User: The target is eL38, a protein of the eukaryotic large ribosomal subunit.

Target sequence: MMHPQKFVQSRPFSPLARGTWSSRTSNKMPRKIEEIKDFLLTARRKDAKSVKIKKNKDNVKFKVRCSRYLYTLVITDKEKAEKLKQSLPPGLAVKELK

Starting antibody Fv: VH: QVQLQESGPGLVKPSETLSLTCTVSGFSETSFPDHWVRQAPGKGLEWLGVINSGGNTDYNTPFTSRLTISVDTSKNQFSLKLSSVTAADTAVYYCAREKPPVIGHWGQGTLVTVSS VL: EIVLTQSPDFQSVTPKEKVTITCRASQSIDEILHWYQQKPDQSPKLLIKHADILMSGIPSRFSGSGSGTDFTLTINSLEAEDAATYYCQQFYSGLWTFGQGTKLEIK

What is the site like?

Advisor: It is rich in basic residues, including K28, R31, R45, K46 and R68. Among them lie acidic E34, E35 and D38, and the nonpolar or aromatic M29, I33, L41, Y69 and Y71. Antibody residues here carry a VH or VL label and are numbered sequentially along each chain; unlabelled residues are the target's. However plausible they seem, all the structures and binding effects are computed, not measured.

User: Do VH H35W, VH E98D and VL W96Y together improve recognition of the target?

Advisor: No, predicted recognition worsens greatly. VH E98 in CDR-H3 forms a salt bridge with R31, which VL W96 grazes, while VH H35 has no steady contact. The variant cannot be placed reliably. Aspartate may be too short to reach R31, though the other changes could share the blame.

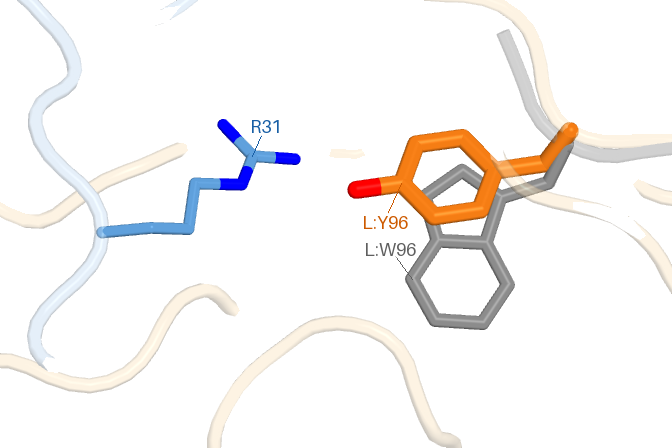
VL W96Y near R31, overlaid on the earlier pose, with the old side chain gray, the new one orange and target residues blue. Only one of the repeated predictions is pictured each time, with dashes for its possible hydrogen bonds; some don't hold up in repeat predictions, and the text doesn't count them.

User: What would you expect VH D58A to do to binding strength?

Advisor: Probably weaken it sharply. This CDR-H2 aspartate forms salt bridges with R24 and R68 and a hydrogen bond with Y69. Alanine can make none of these, and no convincing pose remains, suggesting that the carboxylate is an anchor.

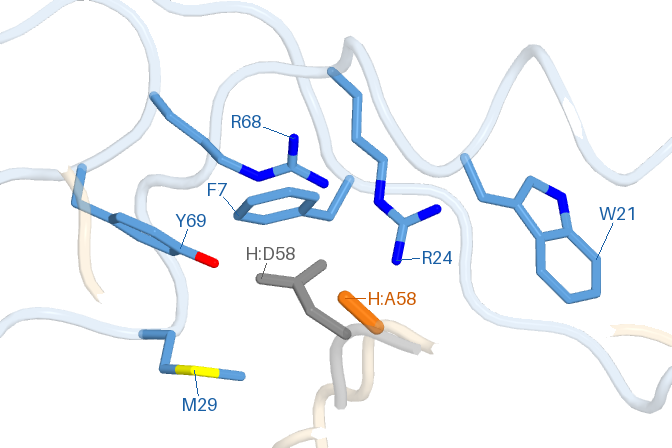
VH D58A near R24, R68 and Y69, overlaid on the earlier pose.

User: Are VH N52K, VH N56S and VL K49T likely to make the antibody stickier?

Advisor: No, it is predicted to be far less sticky. Both CDR-H2 asparagines hydrogen-bond to the K28 backbone, and framework residue VL K49 pairs with E35 and D38. The new pose is uncertain, but threonine cannot keep those salt bridges, and the added lysine may be repelled by this basic stretch.

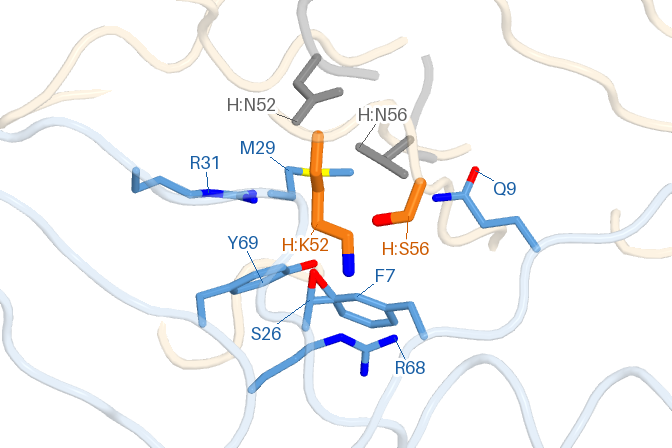
VH N56S and VH N52K near M29 and R31, overlaid on the earlier pose.

User: Is the variant with VH V102A, VL M55Q and VL L95T the better binder?

Advisor: No, it is predicted to be much worse, with no dependable pose. Of the original residues, only VL L95 steadily touches the target, resting against R68. Threonine may cover that arginine less well, but indirect effects of the other changes are possible.

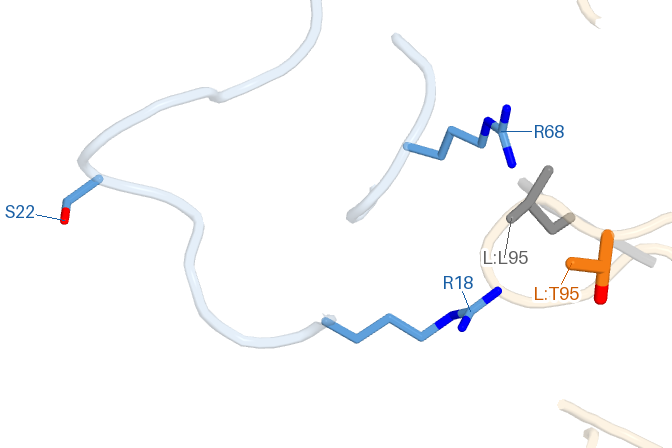
VL L95T with R18, S22 and R68.

User: Is combining VH P100T, VH G104A and VL G94E neutral for binding?

Advisor: No, it is predicted to be beneficial, and becomes the best design so far. In CDR-L3, glycine only brushes R68 and Y69. Glutamate hydrogen-bonds to their backbones and to Y71, and forms a salt bridge with R45, although it also approaches acidic D47. VH T100 keeps the proline's R31 contact and trades K32 for I33 and Y71, while VH A104 makes no steady contact. The pose shifts and VL D30 loses K46. An acid between two arginines plausibly helps, but its effect is not isolated.

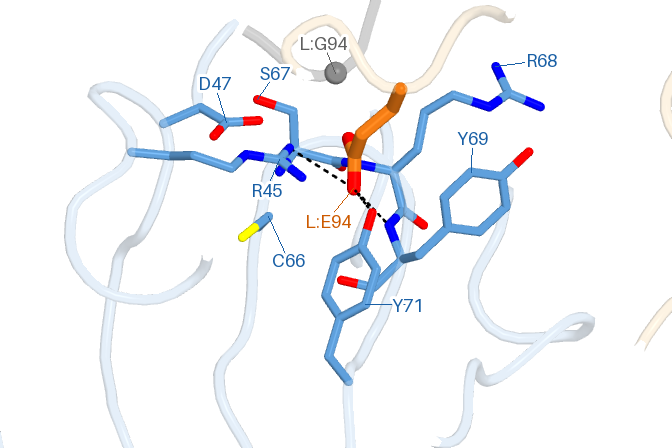
VL G94E among R45, D47, R68, Y69 and Y71.

User: What happens to binding if VH P101H is added?

Advisor: It is expected to fall steeply. This CDR-H3 proline lies against D38, and with histidine the complex has no reliable arrangement. The larger ring may not fit, or the loop may need proline's rigidity.

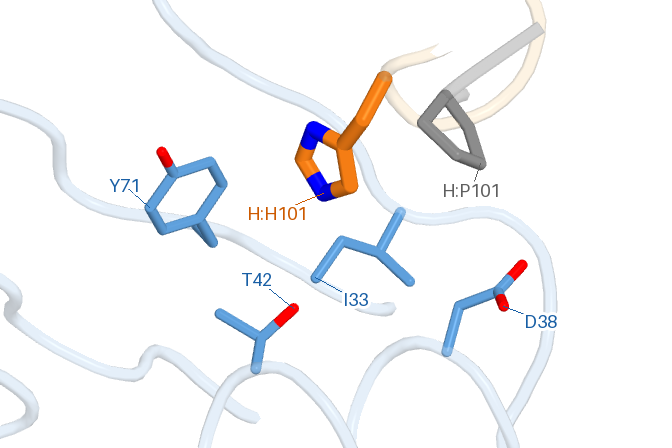
VH P101H with I33, D38, T42 and Y71.

User: Do VL F91Y, VL E94S and VL W96Y improve recognition?

Advisor: No, modelled recognition is far poorer. Serine gives up the glutamate's salt bridge and hydrogen bonds, and VL Y91 lacks the phenylalanine's packing against Y69 and Y71. VL Y96 gains a hydrogen bond to R31, but the shifted pose breaks the links from VH N56 to K28 and VH K99 to E34. The lost glutamate network is one likely contributor.

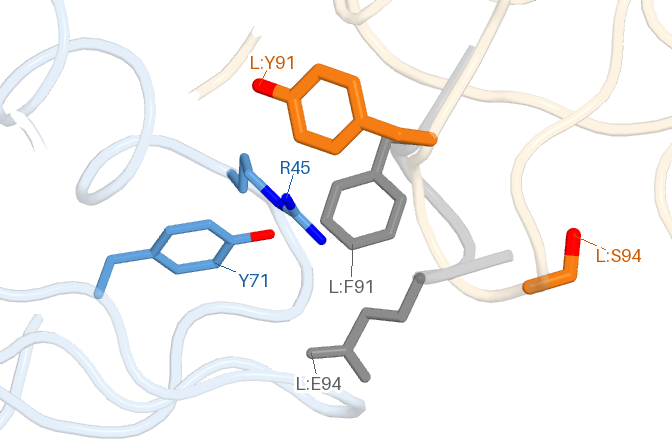
VL E94S and VL F91Y near R45 and Y71, with the old binder overlaid on the new pose.

User: What would you expect from VH T100V?

Advisor: Weaker binding is predicted. Valine swaps threonine's hydroxyl for a methyl, keeping its contacts and adding K32. However, the pose moves: VH P33 and VH E98 stop packing against R31, and VH K99 switches from E34 to E35. The hydroxyl may favor a better seating of the loop.

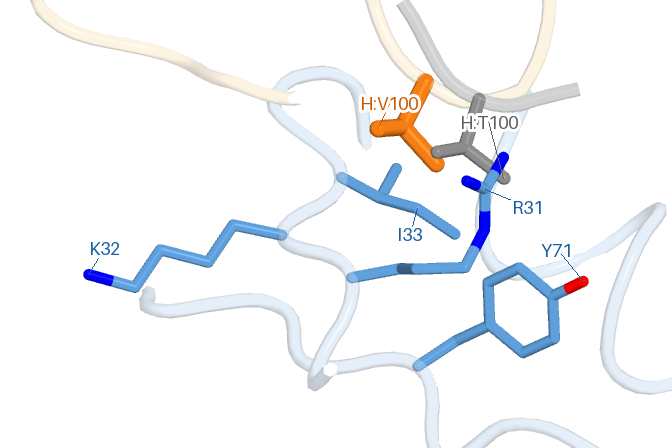
VH T100V with R31, K32, I33 and Y71, with the old binder overlaid on the new pose.

User: Is VH F32H likely to make the antibody stickier?

Advisor: Yes, it is predicted to be stickier, and is now the best design so far. In CDR-H1, phenylalanine lies against K32 and E34. Histidine stays against E34 and adds a hydrogen bond to it. A polar ring seems to suit that carboxylate, even though the shifted pose brings acidic VH E29 close to it too.

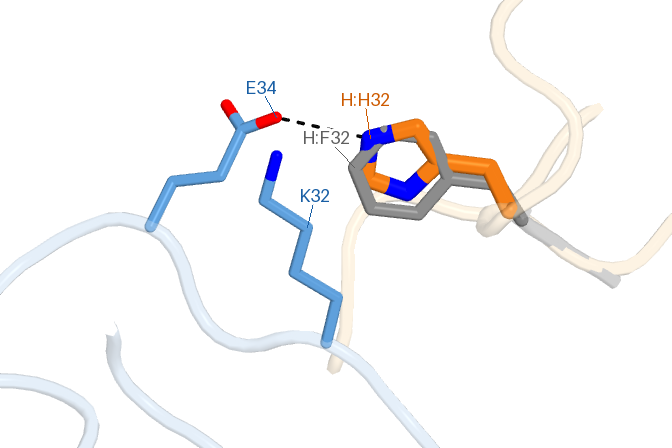
VH F32H beside K32 and E34, with the old binder overlaid on the new pose.

User: Is the variant with VH H32Y, VL I32V and VL F91S the better binder?

Advisor: No, it is predicted to be far worse. Tyrosine keeps the E34 hydrogen bond but loses the packing. VL V32 retains R45 but not L41, and VL S91 gives up the ring contacts with Y69 and Y71. As the pose shifts, VH E29 also loses a salt bridge to K32. This trial alone cannot say which loss matters.

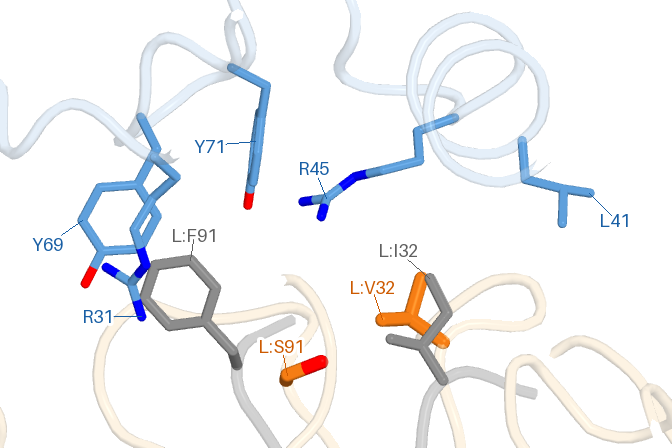
VL F91S and VL I32V with L41, R45, Y69 and Y71.

User: Are VH N52T, VL S28D and VL L95Y neutral together?

Advisor: No, they are computed to be highly detrimental. Yet VH T52 still touches M29, VL D28 gains a salt bridge to K46, and VL Y95 adds a hydrogen bond to R68. The pose shifts, parting VL I32 from L41 and breaking a bond from VL Y92 to the K46 backbone. The contacts do not readily explain so large a drop.

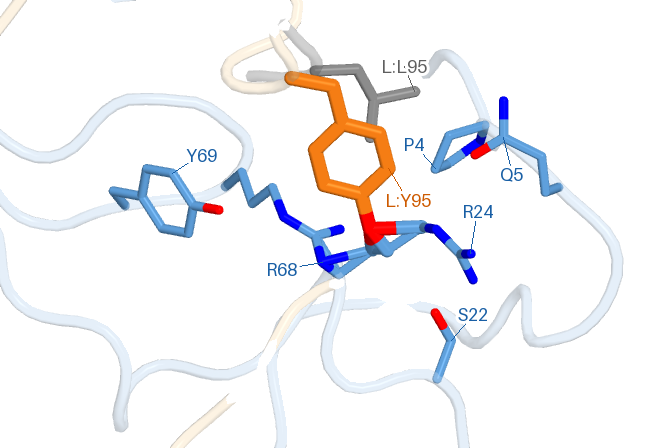
VL L95Y near P4 and R68, with the old binder overlaid on the new pose.

User: What happens to binding with VH V102A, VL I32V and VL F91S?

Advisor: Predicted binding goes up, making this the best design so far. The smaller VL side chains again release L41, Y69 and Y71, and VH position 102 has no steady contact before or after. In the shifted pose, VL D30 settles against R45 and K46 and bonds to the K46 backbone, while VL E94 loses R45. The same VL pair fares badly alongside VH H32Y, so that tyrosine may be harmful, VH A102 may help indirectly, or both.

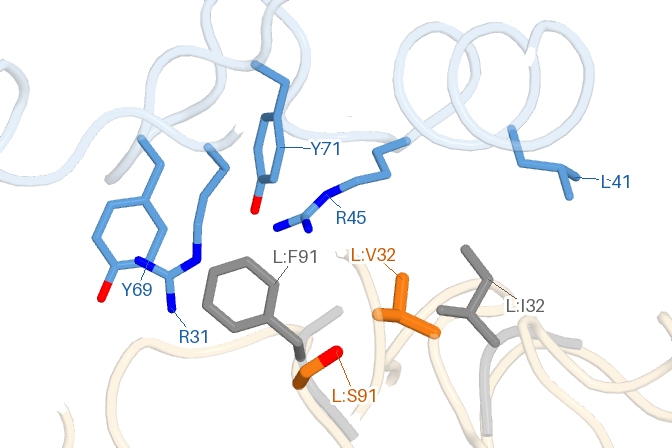
VL F91S and VL I32V with R31, L41, R45, Y69 and Y71.

User: Does VL I53Y improve recognition?

Advisor: No, predicted recognition worsens. Tyrosine keeps this CDR-L2 position's contact with K37 and adds a hydrogen bond to E35, but the pose moves and VL D30 comes off R45. Accommodating the ring may cost more than the bond returns.

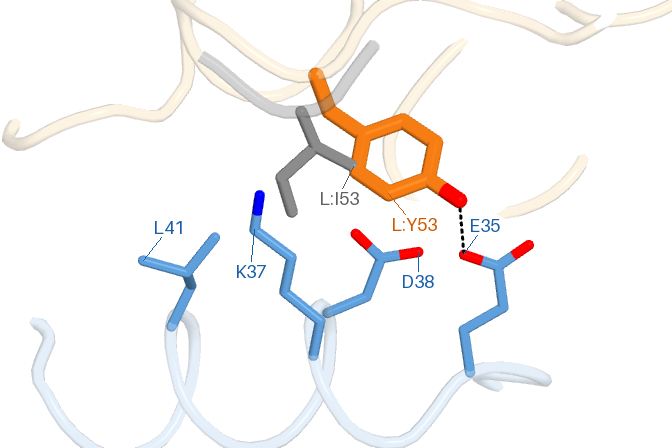
VL I53Y with E35, K37, D38 and L41.

User: What would VH K99N, VL D30N and VL E31F do to binding strength?

Advisor: They are expected to weaken it greatly. The neutral asparagines lose two salt bridges, from VH K99 to E34 and from VL D30 to K46. VL F31 extends packing from L41 to R44 and R45, which apparently cannot replace the charge pairs.

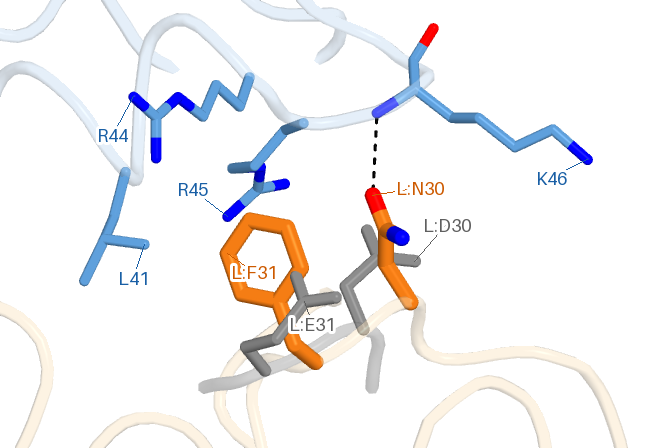
VL D30N and VL E31F with L41, R44, R45 and K46.

User: Are VH E29Y, VH H32N and VH T100I likely to make it stickier?

Advisor: No, it is modelled as much less sticky. Tyrosine removes a like-charge encounter with E34 but makes no steady contact, and asparagine bonds to E34 without the ring's packing. With isoleucine at VH position 100, as with valine, K32 contact is gained while VH P33 and VH E98 lose their packing on R31. That repetition hints that purely aliphatic branches seat this loop poorly.

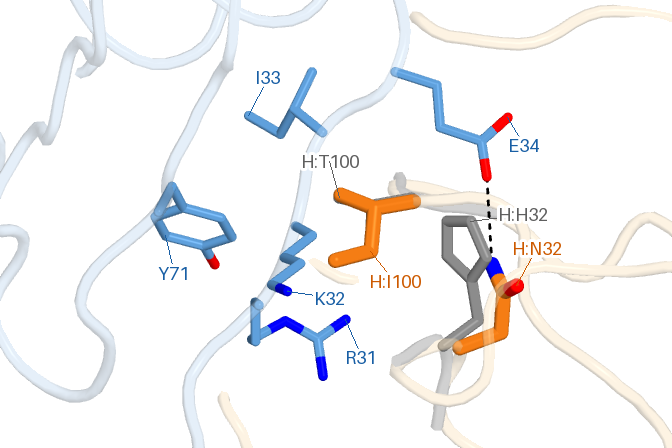
VH T100I and VH H32N near R31, K32, I33 and E34, with the old binder overlaid on the new pose.

User: Is the VH E98W variant the better binder?

Advisor: No, it is predicted to be far worse, and no trustworthy pose emerges. Tryptophan adds bulk and removes the charge that pairs with R31. Together with the earlier variant containing aspartate, this suggests that both charge and reach may matter.

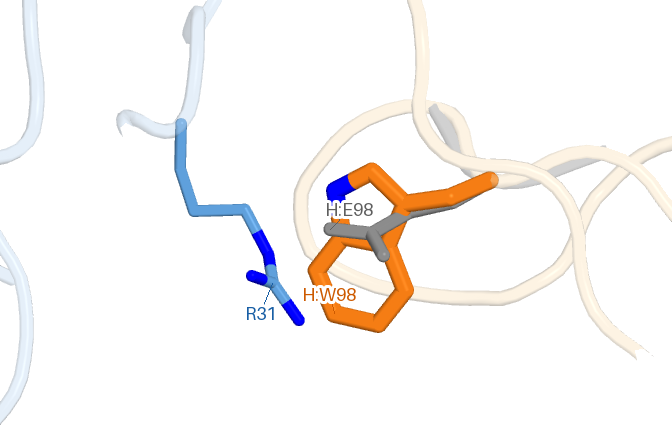
VH E98W beside R31, overlaid on the earlier pose.

User: Are VH P33D, VH T57L and VL H50I neutral for binding?

Advisor: No, they are predicted to be very detrimental. VH P33 rests against R31, VH T57 only skims M29, and VL H50 hydrogen-bonds to D38 while touching L41. Isoleucine cannot make that bond, and losing proline may loosen CDR-H1, but without a reliable pose the cause stays open.

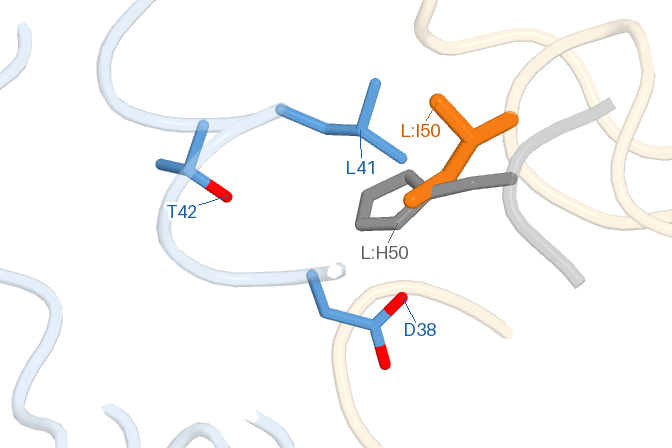
VL H50I with D38, L41 and T42.

User: Which design is best overall?

Advisor: The one carrying VH F32H, VH P100T, VH V102A, VH G104A, VL I32V, VL F91S and VL G94E. It is predicted to bind far better than the start, with a confidently modelled interface.

Its sequence: VH: QVQLQESGPGLVKPSETLSLTCTVSGFSETSHPDHWVRQAPGKGLEWLGVINSGGNTDYNTPFTSRLTISVDTSKNQFSLKLSSVTAADTAVYYCAREKTPAIAHWGQGTLVTVSS VL: EIVLTQSPDFQSVTPKEKVTITCRASQSIDEVLHWYQQKPDQSPKLLIKHADILMSGIPSRFSGSGSGTDFTLTINSLEAEDAATYYCQQSYSELWTFGQGTKLEIK

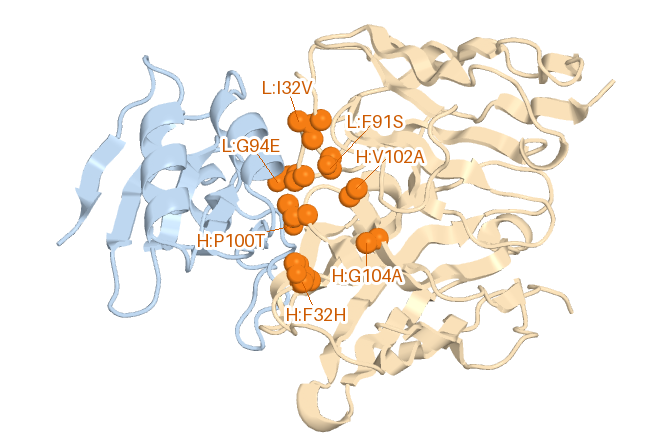
The whole final complex, with the target pale blue, the binder pale orange and side chains that differ from the start as orange spheres.

User: So what does this target want from a binder?

Advisor: The predictions favor acids facing its basic residues: VH E98 at R31, VL D30 at K46 and VL E94 at R68, plus VH D58 hydrogen-bonding to Y69. Its acidic patch suits lysines and histidines, with VH K99 and VH H32 at E34, VL K49 at E35 and D38, and VL H50 at D38. They also favor threonine at VH position 100, against I33 and Y71. Small VL V32 and VL S91 do well in combination with VH A102 and VH H32.

They argue against removing the charge pairs, putting valine or isoleucine at VH position 100, or replacing VH P101 or VL I53 with a bulky ring. Extra contacts are no guarantee of better predicted binding, especially when they shift the pose and cost existing ones.